# A minibinder against a Parcubacteria peptidase A2 domain protein

The target was a peptidase A2 domain-containing protein from the Parcubacteria group, and the sequence used may represent one domain of it.

Target sequence: MKFQYWTASGVLDTRGKMVKRPMLEVEFVDKDGIKTNAVGLIDSGADTTMLNIQYADSLGIKLDEKNTRNILGVGNGTVRVYVSRFRFKIKRMEGGEIEVPAWYVDSNNVDILLGQEVFFELFKIKFEKDHGVFELSQVKK

The starting design was a 94-residue minibinder.

Starting sequence: GPLIFRVSAIDEDGEEVPAAVARLHRLGPGRYEGELFLPDSDPEELENDLPLAEFDIDASGLSEEEAEEEALEVVRRYAQRYLPLILLRLAARR

Co-folded model of the target and the binder:
């Protein structure tokens, strides 16, 4: 299944070209049955999937104060994350709901990052940025 | 066709702010499907946008006029609830 790279609005690289990112459209149902749509960056440099903490309230996930980690933030200090799970479907792709371990983080620098743990084991991921696309293929059962 | 309109909400400081562009599809008597898009979306160019939220509205049992009013109120209520996530998405783009 091939997906388009997304253009980051108003962001230029050092050559003056528009920045493009491998963003995957995902959907999940919130605590009230409303379908919420989002995009996640496919991030091979992230060990674990990360979501902004605001998604926990939307999903109806009760975050456990005893299940936290402190991780290094970019630049200064540490950021507290809550360890939980993220259950979602990939839009335009058949296969049902996916569940991955996830860190929920109180940082406005994070929306959704799809990281190595579990997610990268479920799919072979081919990046063809020169054609503006990436491909997800389901790993054999 | 679908009804497309701008929706406001009240922020944490009590100020009225743009919350969303909404699209409301009538599916039948008293039945609607609503969509919320980011507030800076162009109402004339929504086909290229991913809605932040999609929901069904069941206002069956009301008159046609009352059902539409209820659907509009449901849309406003959801835009208000989603305002924190909407603001996050706006900030994350730049």
């Amino acid at each position: 299944m091939k997906f388009q790279y997304w253009t980051a609005s108003g962001v230029l690289d050092t050559r003056g070209k528009m920045v493009k990112r491998p963003m995957l459209e995902v959907e999940f149902v919130d605590k009230d049955g409303i379908k919420t749509n989002a995009v996640g960056l496919i991030d091979s440099g992230a060990d674990t999937t990360m979501l902004n903490i605001q998604y926990a309230d939307s999903l109806g996930i009760k975050l456990d104060e005893k299940n936290t980690r402190n991780i290094l933030g970019v630049g200064n200090g540490t950021v507290r994350v809550y360890v939980s799970r993220f259950r979602f479907k990939i839009k335009r792709m058949e296969g049902g709901e996916i569940e991955v371990p996830a860190w929920y983080v109180d940082s406005n620098n994070v929306d959704i990052l799809l990281g190595q743990e579990v997610f990268f084991e479920l799919f072979k991921i081919k990046f063809e940025k020169d054609h503006g696309v990436f491909e997800l293929s389901q790993v054999k059962k | 066709g679908p009804l497309i309109f701008r929706v406001s909400a009240i922020d944490e400081d009590g100020e009225e702010v743009p919350a969303a562009v909404a699209r409301l599809h009538r599916l039948g008597p008293g039945r609607y499907e609503g969509e919320l898009f980011l507030p800076d979306s162009d109402p004339e160019e929504l086909e290229n946008d991913l809605p932040l939220a999609e929901f069904d509205i069941d206002a069956s049992g009301l008159s046609e006029e009352e059902a539409e009013e209820e659907a509009l109120e449901v849309v406003r209520r959801y835009a208000q609830r989603y305002l924190p996530l909407i603001l996050l998405r706006l900030a994350a783009r730049r």

The site on the target comprised an exposed strand around I34 to N37, a helix carrying Q54 to S58, and nearby residues including D30, N52, N108 and D111. Strand 4 of the binder paired with the target strand, with backbone hydrogen bonds from binder L52 to target N37 and from binder E54 to target K35. Helix 1 of the binder lay alongside, presenting Y78, R81, Y82, L85, L88 and R89.

All structures and effects on binding came from computational prediction, and none was measured. Every mutation was in the binder, and each mutant was built from and compared with the working design, the best one up to that point.

## The strand pairing and the helix beside it

The L50R/A53N mutant showed reduced predicted binding to the target. Binder L50, in the loop before strand 4, had rested against target E25, N37 and K91, whereas arginine engaged only E25, through a salt bridge. Binder A53 had only grazed target I34 and K35. Asparagine there hydrogen-bonded to target T36, while binder Y82 lost its own bond to that threonine. The new polar contacts may not have repaid the lost leucine packing, but the two mutations were not separated.

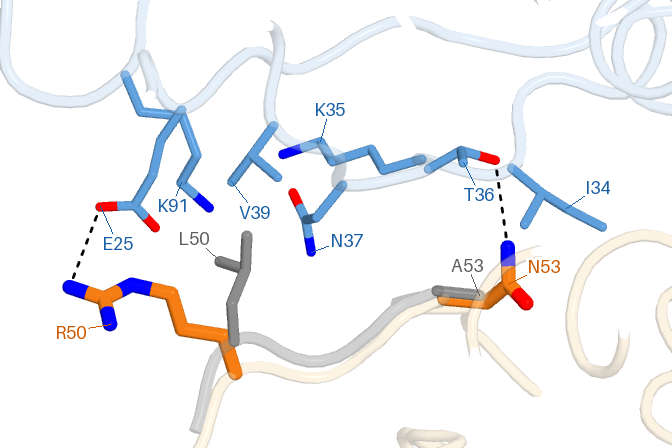
The L50R/A53N mutations near target E25, T36, N37 and K91, with old side chains in gray, new ones in orange and target residues in blue. In every panel, a dashed line is a polar contact in that particular model; only those that persist from model to model count as bonds in the text.

The predicted affinity of the R89K mutant came out ahead of the starting design. On binder helix 1, arginine had hydrogen-bonded to target Y55 and the backbone of N37, and had touched A38. Lysine kept the Y55 bond, gave up the other contacts and formed a salt bridge with target D111. Its compact charged tip may have fitted better between the tyrosine and the aspartate. R89K was carried forward.

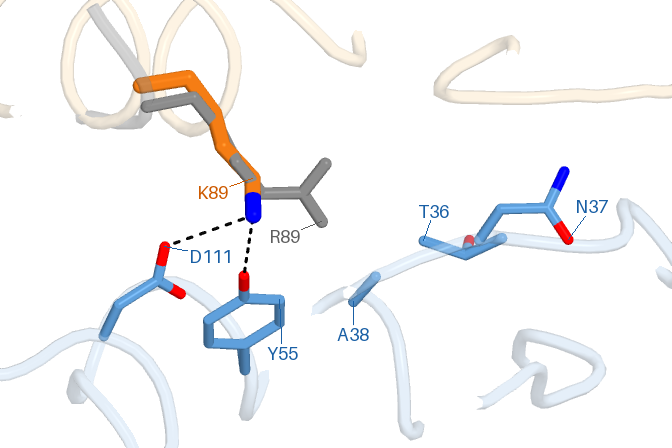
The R89K mutation with target N37, A38, Y55 and D111.

The A53S/E54L mutant lost a great deal of predicted affinity, and the model could not place it reliably on the target. Binder A53 had contributed little contact, but binder E54 had paired with the backbone of target K35, lain along its side chain and hydrogen-bonded to N37. Leucine cannot make that side-chain hydrogen bond, which offered one possible explanation, although the serine may also have contributed.

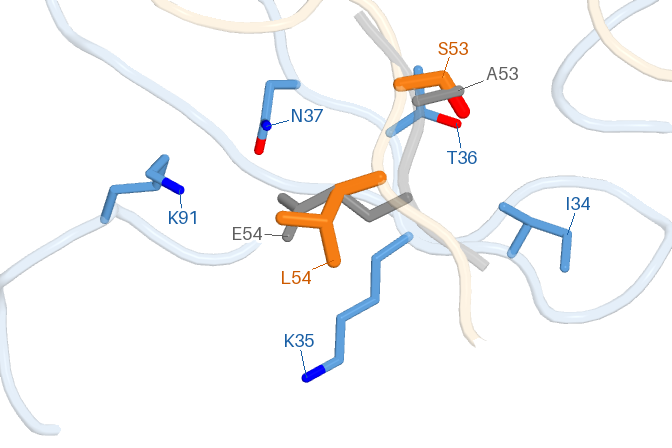
The A53S/E54L mutations with target I34, K35, T36 and N37.

The L52Q/E54K mutant showed sharply reduced predicted binding, with no dependable binding mode. Both mutations replaced binder residues whose backbones had paired with the target strand. Backbone bonds do not require a particular side chain, but side chains influence whether a strand sits in position to make them. Lysine at binder position 54 would also have put a positive charge beside target K35, a plausible source of repulsion.

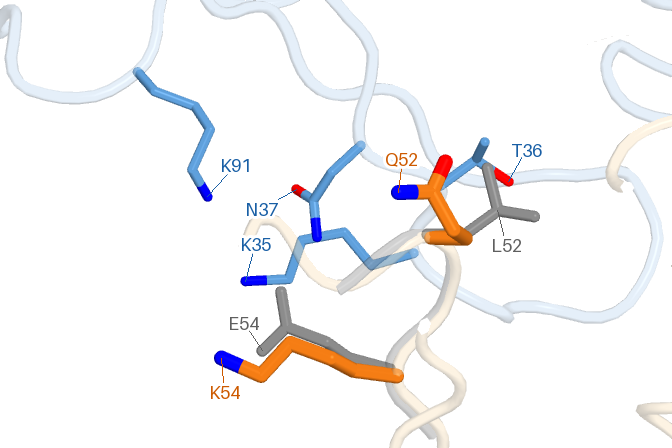
The L52Q/E54K mutant laid onto the earlier design's pose, with target K35, T36 and N37.

In predicted affinity, the A53V/F55Y mutant came out behind the working design. Valine, like the alanine before it, only skimmed target I34 and K35. Binder F55 had sat firmly against target I34, but tyrosine made only marginal contact, and binder Y82 lost its hold on target T36. Poorer coverage of the hydrophobic I34 side chain may have been the cost.

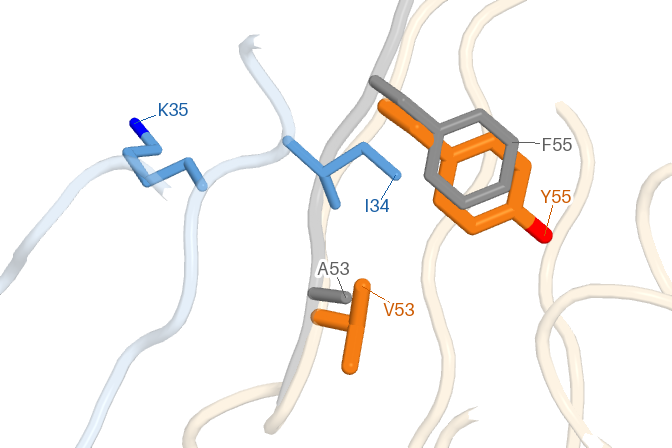
The A53V/F55Y mutations beside target I34 and K35.

The L85F/K89R mutant lost much of its predicted affinity. Binder L85 had nestled against Q54 and Y55 of the target helix, and phenylalanine extended that contact to S58. The restored arginine regained target N37 and A38 while keeping the Y55 bond and the D111 salt bridge, so that bridge alone could not account for the earlier advantage of lysine. These contacts did not explain so large a drop. The reversion probably cost something, and the bulkier ring may have crowded the meeting of the two helices.

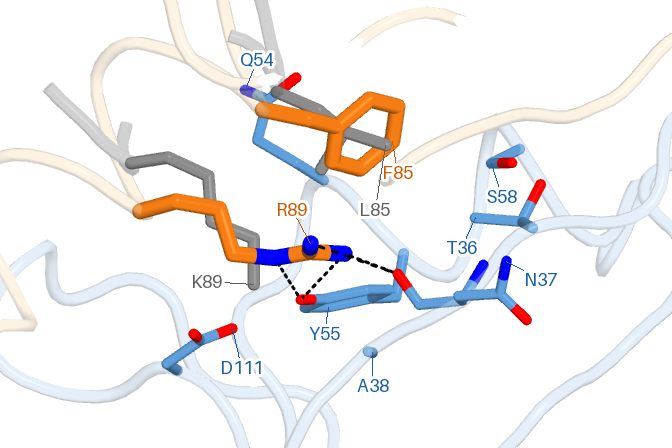
The L85F/K89R mutations with target N37, Q54, Y55, S58 and D111.

The P84N mutant showed essentially unchanged predicted binding. Proline and asparagine both only brushed target Q54, suggesting that this binder helix position was peripheral. Elsewhere, binder R81 gained a hydrogen bond to the backbone of target D57, and binder Y82 met target S58 but lost its bond to D30. The mutation was not kept.

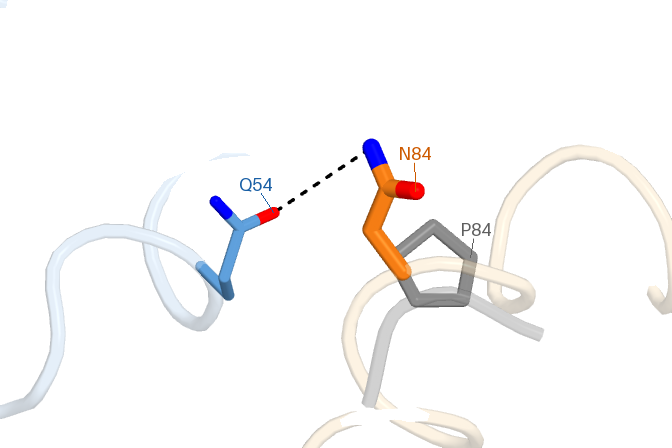
The P84N mutation beside target Q54.

The modelled affinity of the L50K/E54M mutant fell far behind, and no trustworthy complex emerged. Lysine replaced a binder leucine that had touched target K91, potentially bringing like charges together. Methionine removed the binder glutamate's acidic group from beside target K35 and N37. Either could have been responsible, though the result resembled those of the earlier mutants lacking E54.

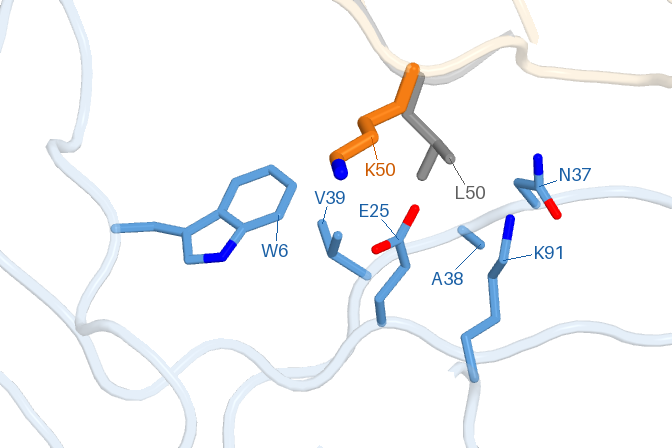
The L50K mutation with target E25, N37 and K91.

## Around target T36, N52 and D111

The A53I/L88F mutant gained predicted affinity. Isoleucine on the binder strand reached target T36, making a nonpolar contact that neither alanine nor valine had made. On the binder helix, L88 had touched target N52, and phenylalanine spread across N52, Q54 and D111. The larger hydrophobic side chains probably filled space at the interface, although their separate contributions were unknown. Binder Y82 again lost its hydrogen bond to target T36, so that bond appeared dispensable. Both mutations joined R89K in the working design.

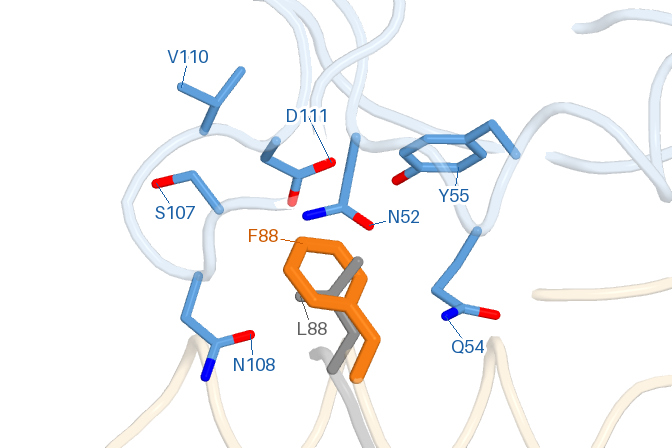
The L88F mutation with target N52, Q54 and D111.

On this new background, the P84N mutant showed about the same predicted binding as the working design. Binder residue 84 remained at the fringe of target Q54 with either side chain, and no other contacts changed. The proline was retained.

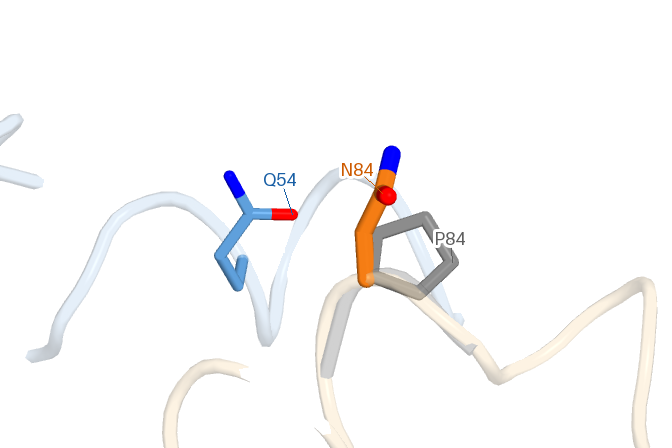
The P84N mutation and target Q54 in the updated design.

The predicted affinity of the L52R/F88L mutant came out far behind. Binder L52 had paired with the backbone of target N37, but arginine lost that pairing and made only glancing contact with N37 and A38. Leucine at binder position 88 touched target N52 and N108 but no longer Q54 or D111, and binder F55 came away from target I34. Leucine had served at position 88 in earlier designs, so the loosened strand was a likely contributor to the size of the loss.

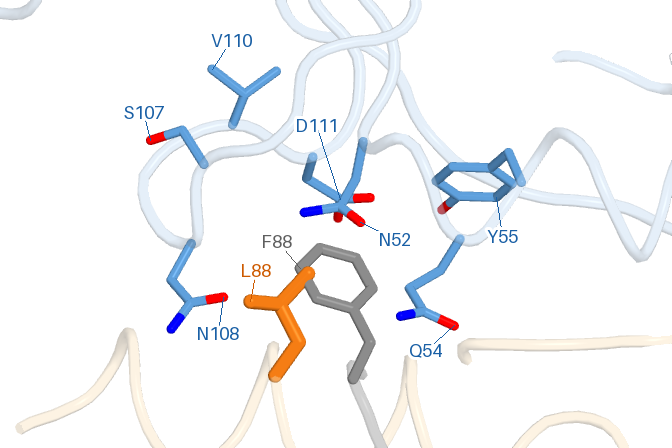
The F88L mutation with target N52, Q54, N108 and D111.

The A92R mutant kept roughly the same predicted affinity. Binder A92, farther along helix 1, had made no consistent contact with the target. Arginine hydrogen-bonded to the backbone of target N108 and N109 and lay against D111. These contacts brought no clear benefit, perhaps because ordering a long, exposed side chain and displacing water offset them. The alanine stayed.

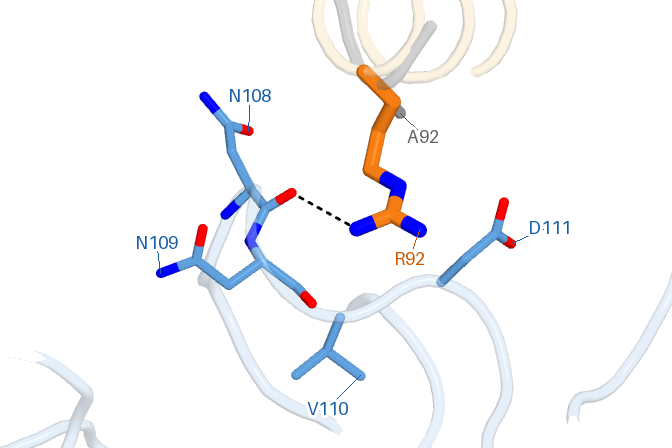
The A92R mutation with target N108, N109 and D111.

## The strand register and the face toward target I34 and S58

The L52D/I53F mutant showed greatly reduced predicted binding. Aspartate preserved the backbone pairing with target N37, and phenylalanine met target T36 as isoleucine had. The visible change was at binder K89, which lost both its hydrogen bond to target Y55 and its salt bridge to D111. The new acid may have diverted the lysine, or the ring may have displaced the helix, but the contacts did not distinguish these possibilities.

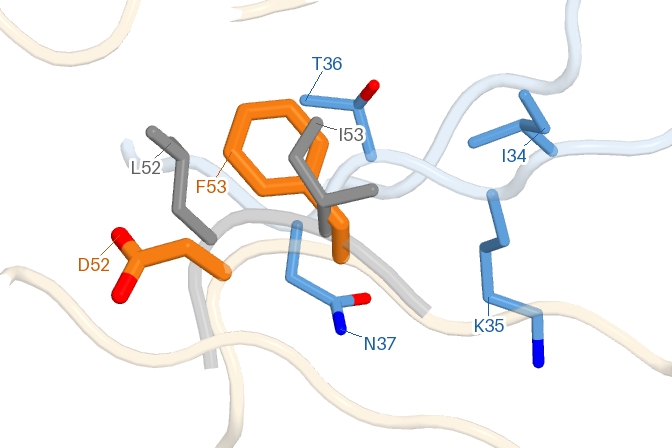
The L52D/I53F mutations with target T36 and N37.

The E54Y/P84Q mutant came out far behind in predicted affinity, and the binder shifted on the target. Binder E54 had paired with target K35, whereas tyrosine paired with N37 and hydrogen-bonded to E25. Binder L50, P51 and L52 all lost their contacts with N37, consistent with a slip in strand register. Glutamine at binder position 84 now rested against target Q54. Since asparagine there had been neutral, the tyrosine was the likelier cause, although neither mutation was tested alone.

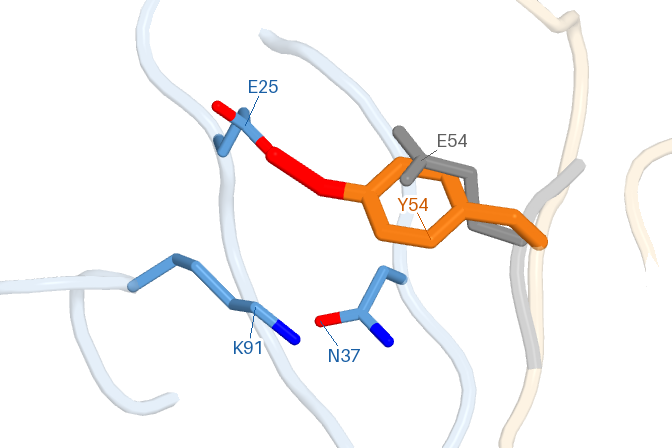
The E54Y mutation with target E25, N37 and K91, with the old binder laid onto the new pose.

The Y82W mutant held about level in predicted affinity. On the binder helix, tyrosine had hydrogen-bonded to target D30 and touched I34 and S58. Tryptophan kept the I34 contact and hydrogen-bonded to S58 instead of D30, while binder F88 picked up target N108. The site seemed to accept a larger aromatic ring without needing the D30 bond. The mutation was not adopted.

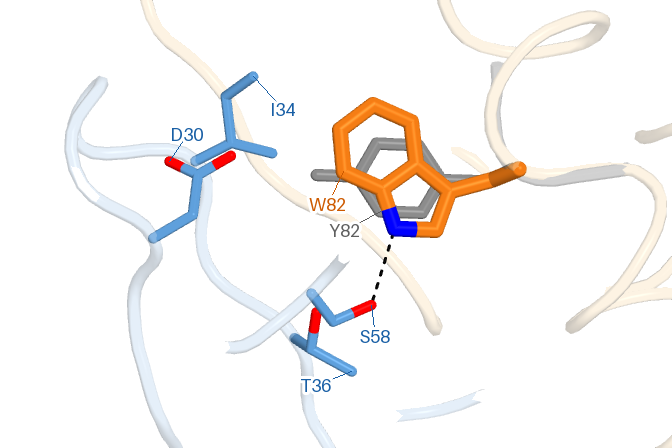
The Y82W mutation with target D30, I34 and S58.

The L85H/F88L mutant showed far weaker predicted binding and could not be positioned with any certainty. Binder L85 had covered target Q54 and Y55, and binder F88 had covered N52, Q54 and D111. Making the first more polar and the second smaller probably undermined the packing against this part of the target.

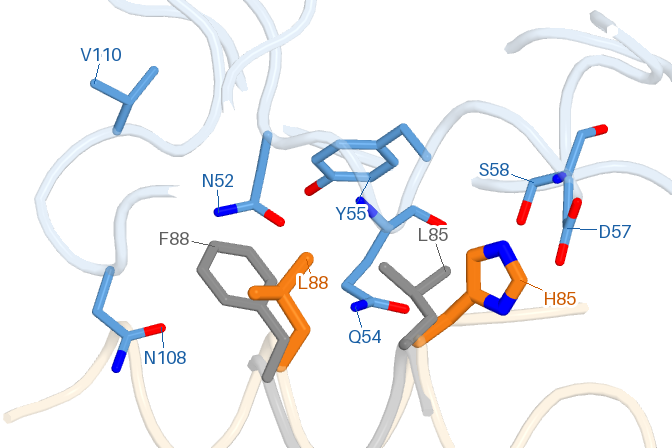
The L85H/F88L mutant laid onto the earlier design's pose, with target N52, Q54 and Y55.

The predicted affinity of the Y78I/Y82F mutant came out ahead. Isoleucine took over from binder Y78 against target I34. Phenylalanine at binder position 82 kept the contacts with target I34 and S58 but could not hydrogen-bond to D30. Binder R81 gained a bond to the backbone of target D57, and binder F88 reached N108, though both contacts had also appeared in neutral mutants. More hydrophobic surroundings may have suited target I34, but neither mutation could be credited alone. Both were kept.

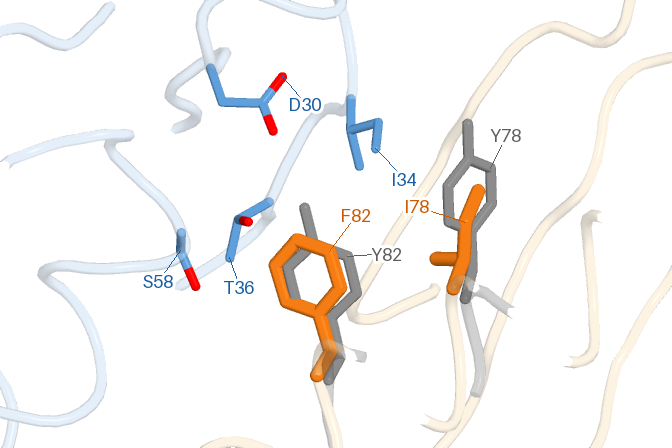
The Y78I/Y82F mutations with target D30, I34 and S58.

## The complete interface

The best design overall carried A53I/Y78I/Y82F/L88F/R89K. It was predicted to bind far better than the starting design, and its interface was modelled with confidence.

Final sequence: GPLIFRVSAIDEDGEEVPAAVARLHRLGPGRYEGELFLPDSDPEELENDLPLIEFDIDASGLSEEEAEEEALEVVRRIAQRFLPLILFKLAARR

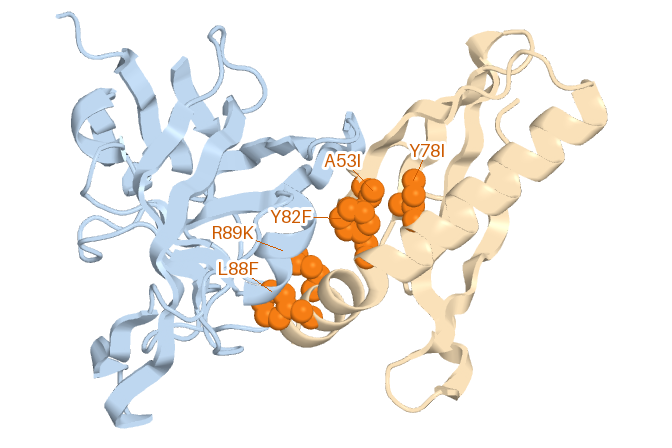
The final complex, with the target in pale blue, the binder in pale orange and side chains that differ from the start as orange spheres.

The predictions favored a binder strand paired in register with target K35 and N37, with leucine at binder position 52 and glutamate at 54. In the final model that glutamate also formed a salt bridge with K35. Every mutant that replaced either residue fared far worse, although each carried a second mutation.

Beside the strand, the favored side chains were hydrophobic: binder L50 against target N37 and K91, I53 against T36, and F55, I78 and F82 around I34. Binder L85 and F88 extended that surface over target N52, Q54 and Y55. Charged residues completed it, with binder K89 reaching target Y55 and D111, and binder R81 forming salt bridges with D30 and D57.

The predictions argued against polar or charged replacements at binder positions 50, 52 and 85, and against an aromatic ring at 85, again on the evidence of double mutants. They preferred lysine to arginine at 89, and offered no clear reward for the polar side chains tried at the peripheral positions 84 and 92.